Interviewer: What surface does this minibinder cover on its target, a metallopeptidase from Micrococcales? Here are the sequences.

Target: MGFGALEHYVQTTRLTLTEVVAEEQNSDYESGCAKLEGTWWRVRTARITPTKPGAFVAVWGRTPEGVTAPFSEGDDCAGLLVFVSDEDHLGAFRFPTADLATLGIYSSQRSAGKRGFRLYPPWSTSLNPQATRTQRKQTPFFEHLG

Starting binder: DKEFERLLAQAVKESADKEIEKSIKNATPEQMEKLRRDFERKVEGKPLSKKRKVDILLDLVLPFYDENN

Structure prediction before any mutation:
């Protein structure tokens, strides 16, 4: 199953999922777009990495010219839905597109954007001050799933 | 492996990020070998295009930089 985290999410939230389109880029992150309650969302599953707390996710695409780029504030999807888990926890970040631009993840007049970023779910502890600040900015978008 | 080195250089170029470029340039032999092994594991036995291999490497380079900085 190429979208196991998304499937669990819709089962838990009881949202209606009508279509899933896999993306070629960022394939290690279960990358795609999903139509949830009639609205399109980019979806990813973040990966735990061995040397830092939290999880990492790639969020880049290719322009028609074939060059990689961060996504922009003008993206047609409503936002980005990122699933995160560890041994005992499961959750999701639901970021509206405008908030991704404010966070500097999607490109805008204020930021070039990022091709990937680190997520700190509320269950991540022992964070340094920078990671703690990042966690605080991300937490409003977070939803526990288990 | 000359193919790995060419693909890695292309992925770093496409990242368009000087900090990623510097991190790869300054990678220890152990870090570079891990990156190579991770890449080989992902492409082993698969009929992947050069473009697809570069995509895979870019996705490996991003967390590599984040992990080491």
């Amino acid at each position: 199953m190429g979208f196991g985290a998304l499937e669990h999410y819709v089962q838990t939230t009881r949202l209606t999922l009508t279509e899933v389109v896999a993306e070629e880029q960022n394939s290690d992150y279960e990358s795609g777009c999903a139509k949830l309650e009639g609205t399109w969302w980019r979806v990813r599953t973040a990966r735990i990495t061995p040397t830092k707390p939290g999880a990492f996710v790639a969020v880049w695409g290719r322009t028609p010219e074939g060059v990689t780029a961060p996504f922009s504030e003008g993206d047609d999807c409503a936002g980005l839905l990122v699933f995160v888990s560890d041994e005992d926890h499961l959750g999701a970040f639901r970021f509206p597109t405008a908030d991704l631009a404010t966070l500097g993840i999607y490109s805008s007049q204020r930021s070039a954007g990022k091709r990937g970023f680190r997520l700190y779910p509320p269950w991540s502890t022992s964070l340094n001050p920078q990671a703690t600040r990042t966690q605080r900015k991300q937490t409003p978008f977070f939803e526990h799933l288990g | 492996d000359k193919e790995f080195e060419r693909l890695l250089a292309q992925a770093v170029k496409e990242s368009a990020d000087k900090e990623i470029e510097k991190s790869i340039k300054n990678a220890t032999p152990e870090q570079m070998e891990k990156l190579r092994r991770d890449f080989e594991r992902k492409v082993e036995g698969k009929p992947l295009s050069k473009k697809r291999k570069v995509d895979i490497l870019l996705d490996l380079v991003l967390p590599f930089y984040d992990e080491n900085n």

Designer: It covers strands bearing the target's Phe56, Arg62 and Arg118, along with loops that supply Gln25 to Tyr29, Arg47 to Lys52, Trp60 and Arg115. The binder's fourth helix makes most of the contacts, with help from its first and third. Every structure and outcome here is computed, and none has been checked by experiment.

Interviewer: Would you expect editing the binder's aspartate 59 to threonine and glutamate 67 to arginine to destabilise the complex?

Designer: Yes, it is likely destabilised, so the starting design stays. Asp59 hydrogen-bonds to the target's Trp60 and Asn26 backbone, while threonine only rests against Tyr29. Arginine gives up Glu67's bonds to the target's Thr49 and Thr51 and its salt bridge with Arg118. Either edit could be responsible.

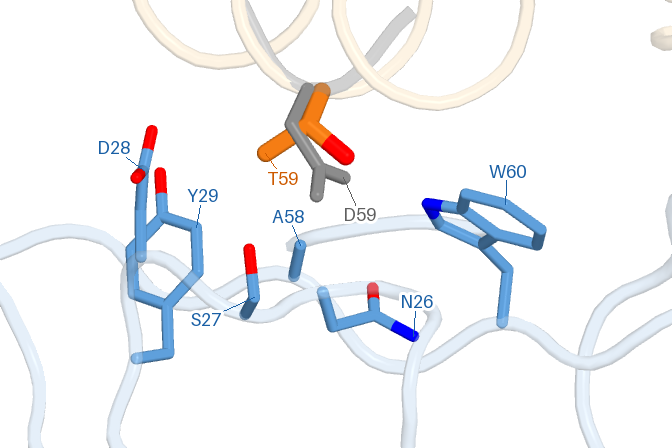
Aspartate 59 to threonine near the target's Asn26, Tyr29 and Trp60, with the old side chain gray, the new one orange and target residues blue. These views use one predicted model apiece and draw its polar contacts as dashes; the discussion ignores those that don't recur across predictions.

Interviewer: Might a candidate with asparagine 69 to tyrosine bind more poorly?

Designer: No, predicted binding is similar, and the edit is not kept. This terminal residue goes from grazing the target's Lys52 to grazing Tyr120. Hydrogen bonds shift elsewhere, but the position itself seems peripheral.

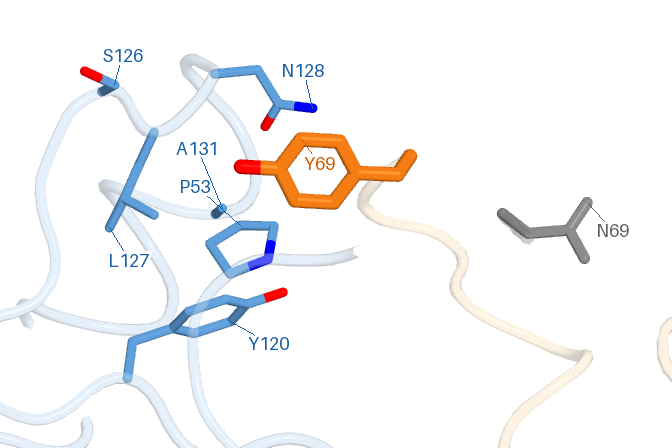
Asparagine 69 to tyrosine near the target's Pro53 and Tyr120, with the old binder laid onto the new pose.

Interviewer: Is binding lower or higher after glutamate 14 to asparagine and leucine 62 to aspartate?

Designer: Much lower, by prediction, with no reliable placement of the binder. Glu14 forms a salt bridge with the target's Arg62, and Leu62 lies against Phe56 and Arg115. Removing that charge or pressing a carboxylate against an aromatic ring could each be costly.

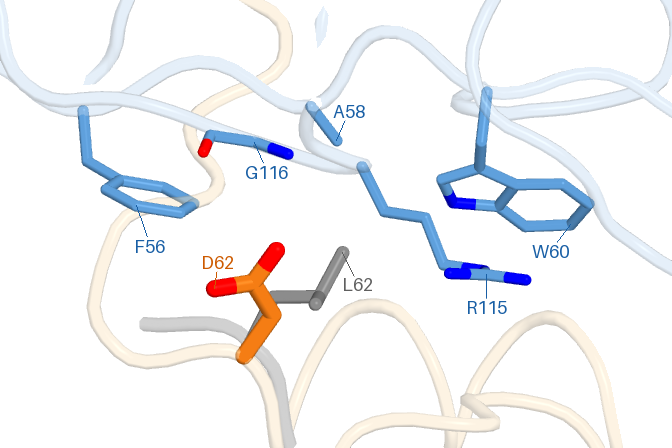
Leucine 62 to aspartate near the target's Phe56 and Arg115, with the variant laid onto the earlier design's pose.

Interviewer: True or false: lysine 51 to glutamine with aspartate 66 to alanine would outperform the best design so far.

Designer: True, it is predicted to, and both edits carry forward. Lys51 puts a positive charge near the target's Arg62, whereas neutral glutamine settles against it. Ala66 loses the salt bridge with the target's Arg118 but still touches it, and keeps a backbone bond to Lys52. The binder's Asp55 also gains a hydrogen bond to the target's Gln25. Relief of repulsion is plausible, though neither edit is isolated.

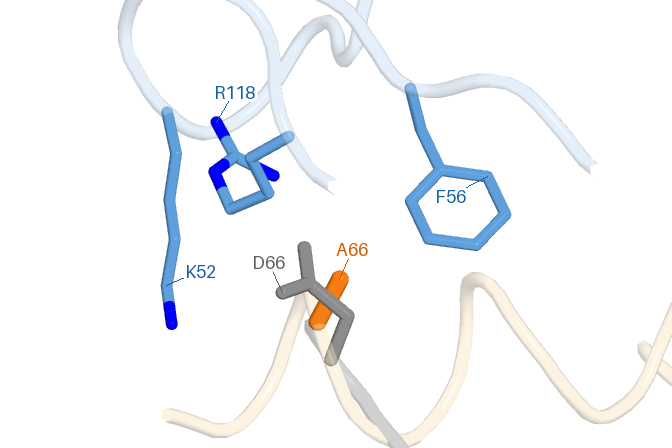
Aspartate 66 to alanine beside the target's Lys52, Phe56 and Arg118.

Interviewer: Imagine that design with isoleucine 20 to valine and glutamine 51 to threonine. How would its affinity compare?

Designer: Predicted affinity is higher, making this the best design so far. Position 20, in the second helix, has no lasting target contact either way, and threonine meets the target's Arg62 as glutamine does. The contacts don't explain the gain.

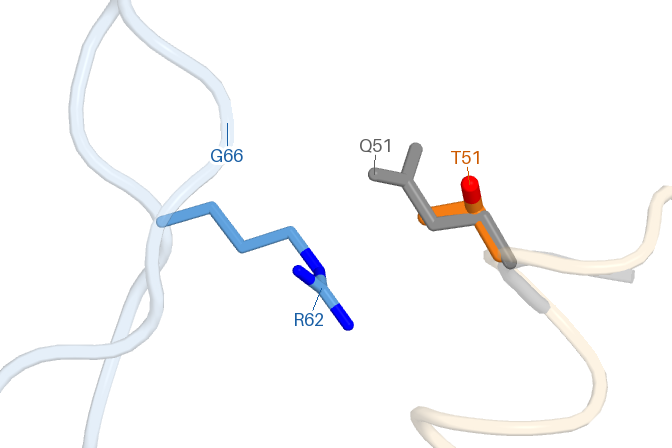
Glutamine 51 to threonine near the target's Arg62 and Gly66.

Interviewer: How does aspartate 55 to asparagine with leucine 60 to valine fare?

Designer: Far worse, in the prediction. Asn55 still touches the target's Trp60, but the salt bridge with Arg62 becomes a neutral hydrogen bond and the bond to Gln25 disappears. Valine loses only a glancing contact with the target's Asp28. I suspect the missing charge, although valine also suits helices less than leucine.

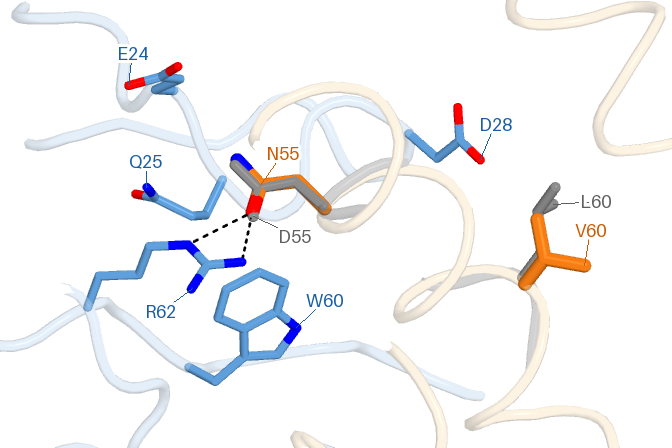
Aspartate 55 to asparagine and leucine 60 to valine, with the target's Gln25, Asp28, Trp60 and Arg62.

Interviewer: Would you expect leucine 62 to methionine and asparagine 68 to methionine to destabilise the complex?

Designer: Yes, the predicted loss is large. Met62 keeps leucine's contacts with the target's Phe56 and Arg115 and adds Ala58, while position 68 skims Lys52 before and after. These contacts offer no explanation, though methionine's flexibility may be a liability.

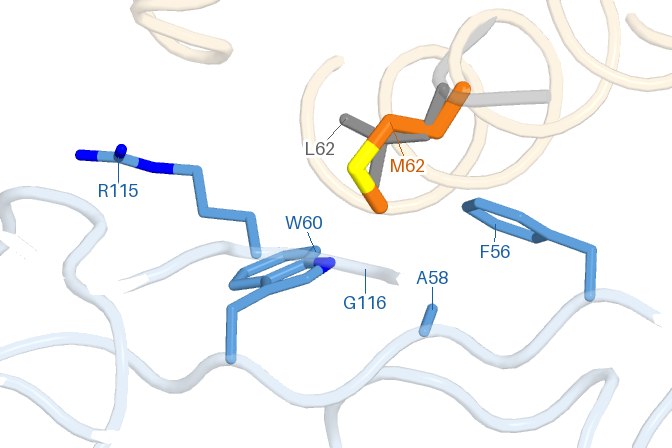
Leucine 62 to methionine among the target's Phe56, Ala58 and Arg115.

Interviewer: Might glutamate 14 to aspartate with aspartate 59 to asparagine bind more poorly?

Designer: Yes, poorer binding is expected. Asp14 preserves the salt bridge with the target's Arg62 and the backbone bonds to Thr68 and Arg115. Asn59 stays against the target's Tyr29 and Trp60 but trades its bonds to Asn26 for backbone bonds nearby. That rearrangement seems the likelier cause.

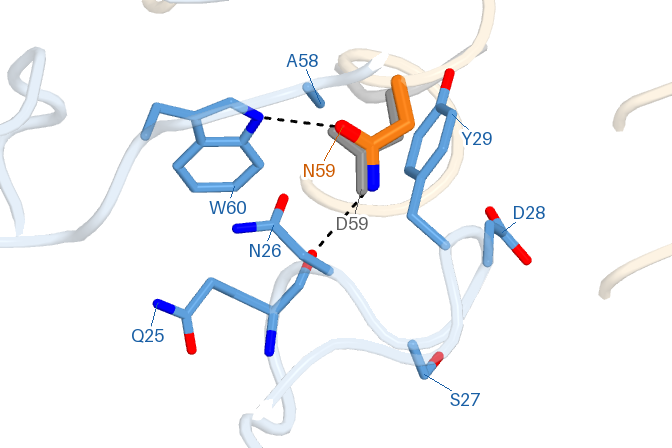
Aspartate 59 to asparagine beside the target's Gln25, Asn26, Tyr29 and Trp60.

Interviewer: Is binding lower or higher after leucine 58 to glutamate?

Designer: Predicted binding is far lower, and the pose becomes uncertain. Leu58 lies against the target's Trp60 and Thr68. Although target arginines are nearby, this spot apparently needs a nonpolar side chain, probably because a carboxylate would shed water to sit against the tryptophan ring.

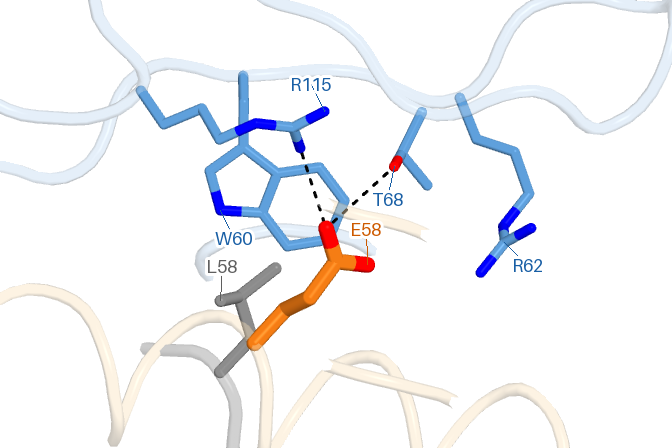
Leucine 58 to glutamate near the target's Trp60, Arg62 and Thr68.

Interviewer: True or false: glutamate 14 to threonine with aspartate 59 to tyrosine would outperform the best design so far.

Designer: False, it should underperform badly, and no dependable pose emerges. Threonine cannot replace Glu14's charge beside the target's Arg62, and a bulky tyrosine may not fit where Asp59 bonds to Asn26 and Trp60. Their effects can't be separated.

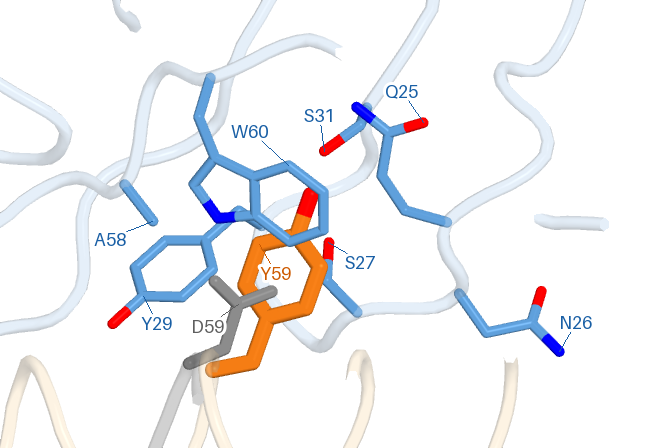
Aspartate 59 to tyrosine near the target's Asn26, Tyr29 and Trp60.

Interviewer: Imagine changing only aspartate 55 to alanine. How would affinity compare?

Designer: Expected affinity is far lower, with the binder's position unresolved. Asp55 links the target's Gln25, Trp60 and Arg62, and a methyl group can supply neither its hydrogen bond nor its salt bridge. This edit stands alone, so it points directly to that side chain's importance.

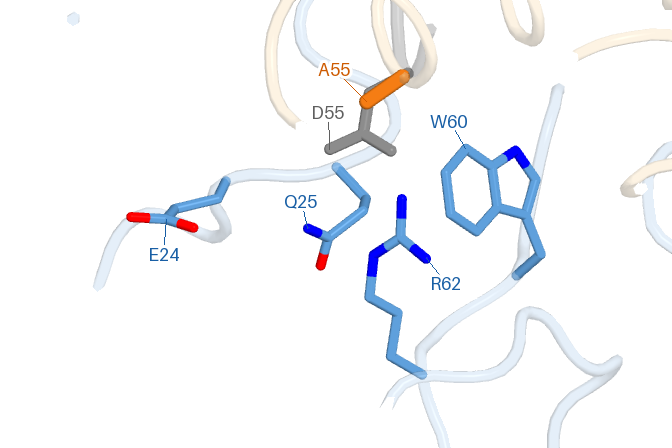
Aspartate 55 to alanine near the target's Gln25, Trp60 and Arg62.

Interviewer: Briefly, how does proline 63 to phenylalanine fare?

Designer: Far better, as modelled, and it becomes the best design so far. Proline touches only the target's Phe56, while phenylalanine also reaches Arg47, Ile48 and Thr49. The binder's Glu67 now nestles against the target's Pro50 and Thr51. Proline lacks the backbone hydrogen a helix uses, so replacing it may steady the fourth helix.

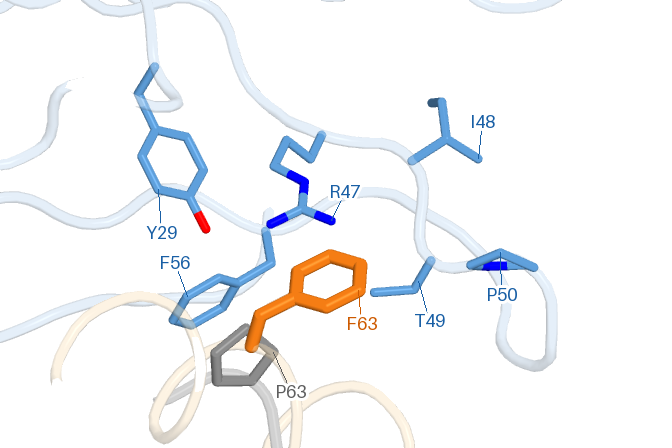
Proline 63 to phenylalanine among the target's Arg47, Ile48, Thr49 and Phe56.

Interviewer: Would you then expect phenylalanine 63 to leucine to destabilise the complex?

Designer: No, stability likely stays about the same, and Phe63 remains. Leucine keeps the contact with the target's Phe56 but loses Arg47, Ile48 and Thr49. The earlier gain may therefore owe more to replacing proline with a helix-friendly hydrophobic residue than to the ring's reach.

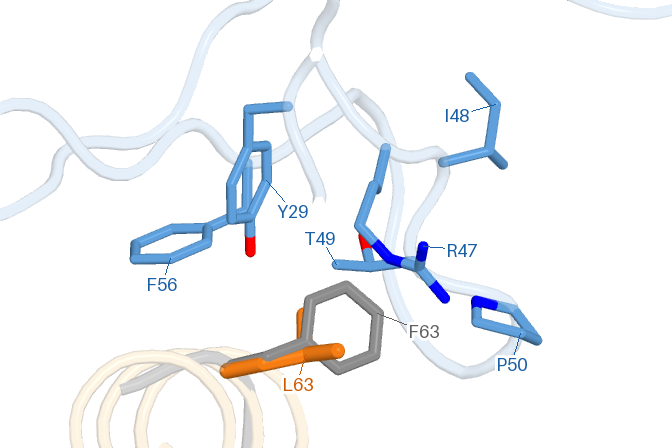
Phenylalanine 63 to leucine near the target's Arg47, Thr49 and Phe56.

Interviewer: Might aspartate 59 to proline with glutamate 67 to tryptophan bind more poorly?

Designer: Yes, much poorer binding is expected. Pro59 touches the target's Trp60 but loses all of aspartate's hydrogen bonds, and may disturb the helix. Trp67 exchanges bonds to the target's Thr51 for others at Pro50 and Lys52. Proline is my suspect, though it isn't isolated.

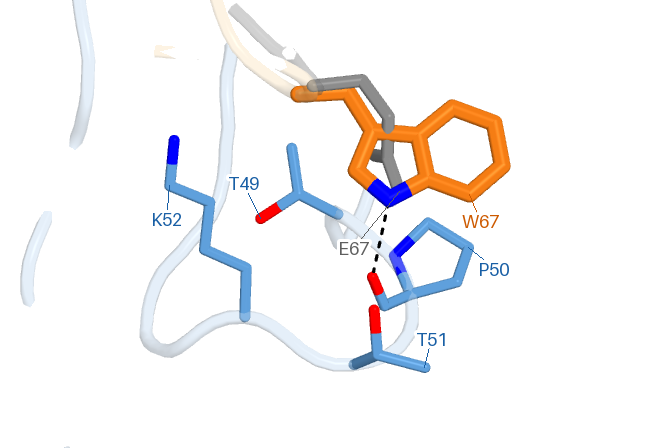
Glutamate 67 to tryptophan beside the target's Thr49, Pro50, Thr51 and Lys52.

Interviewer: Is binding lower or higher after glutamate 67 to aspartate?

Designer: Neither, it is predicted to be essentially the same, so Glu67 stays. The shorter acid still hydrogen-bonds to the target's Thr51 and also reaches Thr49 and the Lys52 backbone. This loop seems to accommodate either length.

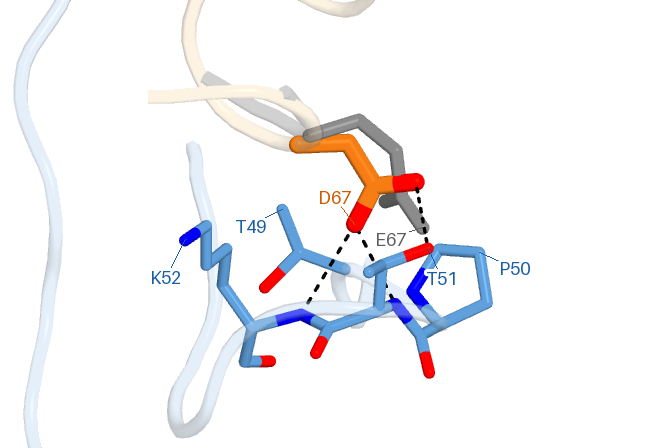
Glutamate 67 to aspartate along the target's loop from Thr49 to Lys52.

Interviewer: True or false: glutamate 5 to methionine with valine 12 to alanine would outperform the best design so far.

Designer: False, the predictions tie, and neither edit is kept. Both positions lie in the first helix without steady target contact before or after, which fits the lack of effect.

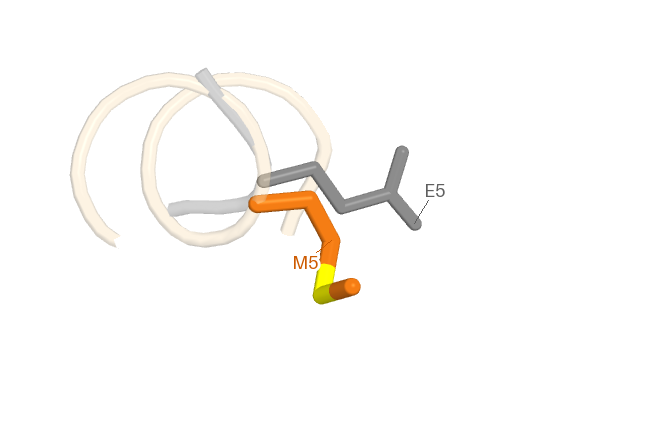
Glutamate 5 to methionine, with no target residue close enough to draw.

Interviewer: Imagine glutamate 14 to threonine together with aspartate 55 to valine. How would affinity compare?

Designer: Computed affinity is far lower. Thr14 retains only contact with the target's Thr68, and Val55 only with Trp60. Both lose their salt bridges with the target's Arg62, suggesting that those remaining contacts cannot make up for the polar ones.

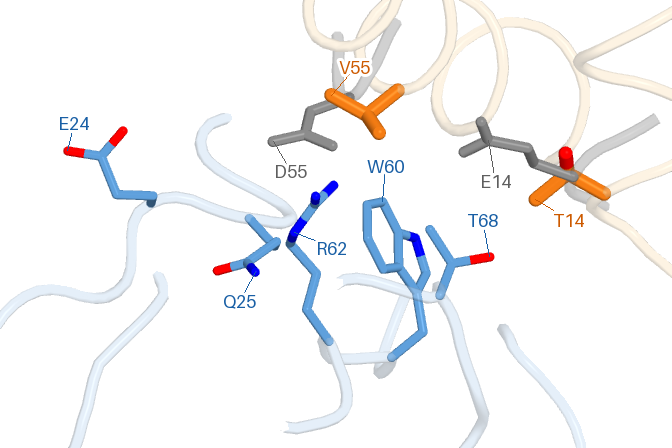
Aspartate 55 to valine and glutamate 14 to threonine, with the target's Trp60, Arg62 and Thr68.

Interviewer: How does isoleucine 56 to leucine with glutamate 67 to methionine fare?

Designer: About equally, by prediction, so neither is adopted. Position 56 only brushes the target's Ser27 either way. Met67 loses glutamate's side-chain hydrogen bonds but lies along the target's Thr49, Pro50 and Thr51, keeping the backbone bond to Thr51. A charge appears unnecessary here.

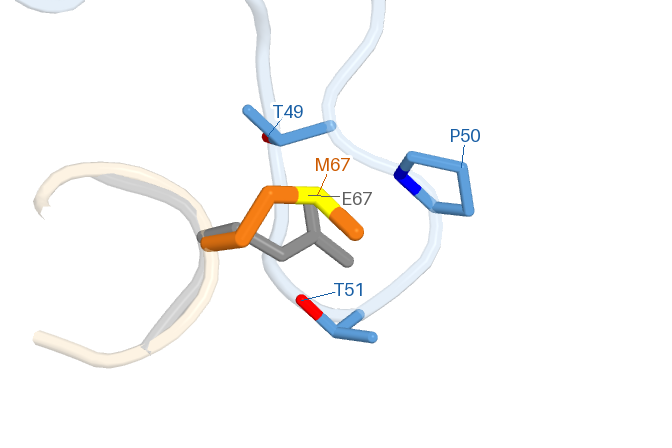
Glutamate 67 to methionine against the target's Thr49, Pro50 and Thr51.

Interviewer: Would you expect glutamate 14 to lysine and aspartate 55 to tyrosine to destabilise the complex?

Designer: Yes, it is likely destabilised. Both salt bridges with the target's Arg62 vanish. Lys14 keeps its backbone bonds to the target's Thr68 and Arg115, while Tyr55 lies against Trp60 and Arg62 and hydrogen-bonds to the arginine. That may explain why the loss is milder than in other candidates edited at 55.

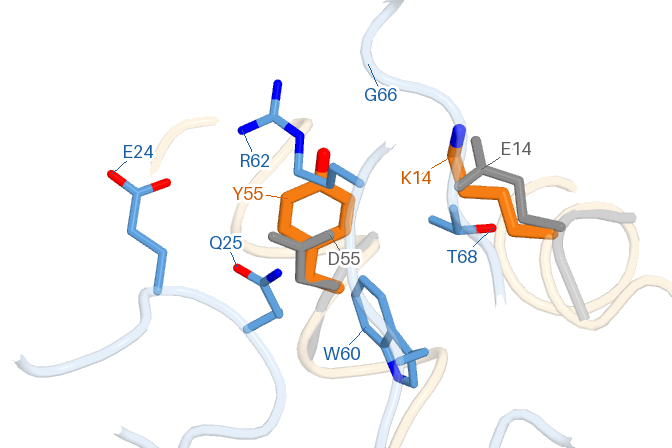
Aspartate 55 to tyrosine and glutamate 14 to lysine, with the target's Trp60, Arg62 and Thr68.

Interviewer: Which design comes out best overall?

Designer: The one combining isoleucine 20 to valine, lysine 51 to threonine, aspartate 66 to alanine and proline 63 to phenylalanine. It is predicted to bind far better than the start, with a confidently modelled interface.

Its sequence is: DKEFERLLAQAVKESADKEVEKSIKNATPEQMEKLRRDFERKVEGKPLSKTRKVDILLDLVLFFYAENN

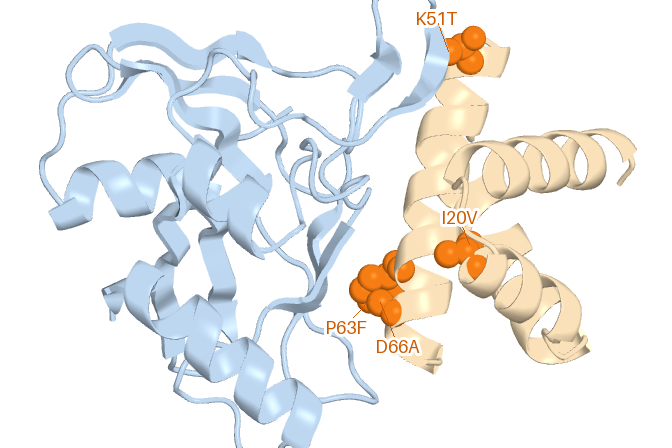
The whole final complex, with the target pale blue, the binder pale orange and side chains that differ from the start as orange spheres.

Interviewer: What does this target want from a binder?

Designer: The predictions favor aspartate at binder position 55, facing the target's Arg62 and Gln25, and leucine at 58 against Trp60. Single edits support both. They also favor an acid at 14 and a neutral residue at 51 near the target's Arg62, aspartate at 59 for Asn26 and Trp60, and leucine at 62 against Phe56, although that evidence comes from paired edits. At 63, phenylalanine or leucine suits the target's Phe56. Alanine is acceptable at 66, and 67 tolerates glutamate, aspartate or methionine.

They argue against stripping the acids around the target's Arg62, putting charges at the binder's hydrophobic positions 58 and 62, and placing proline within its interface helix.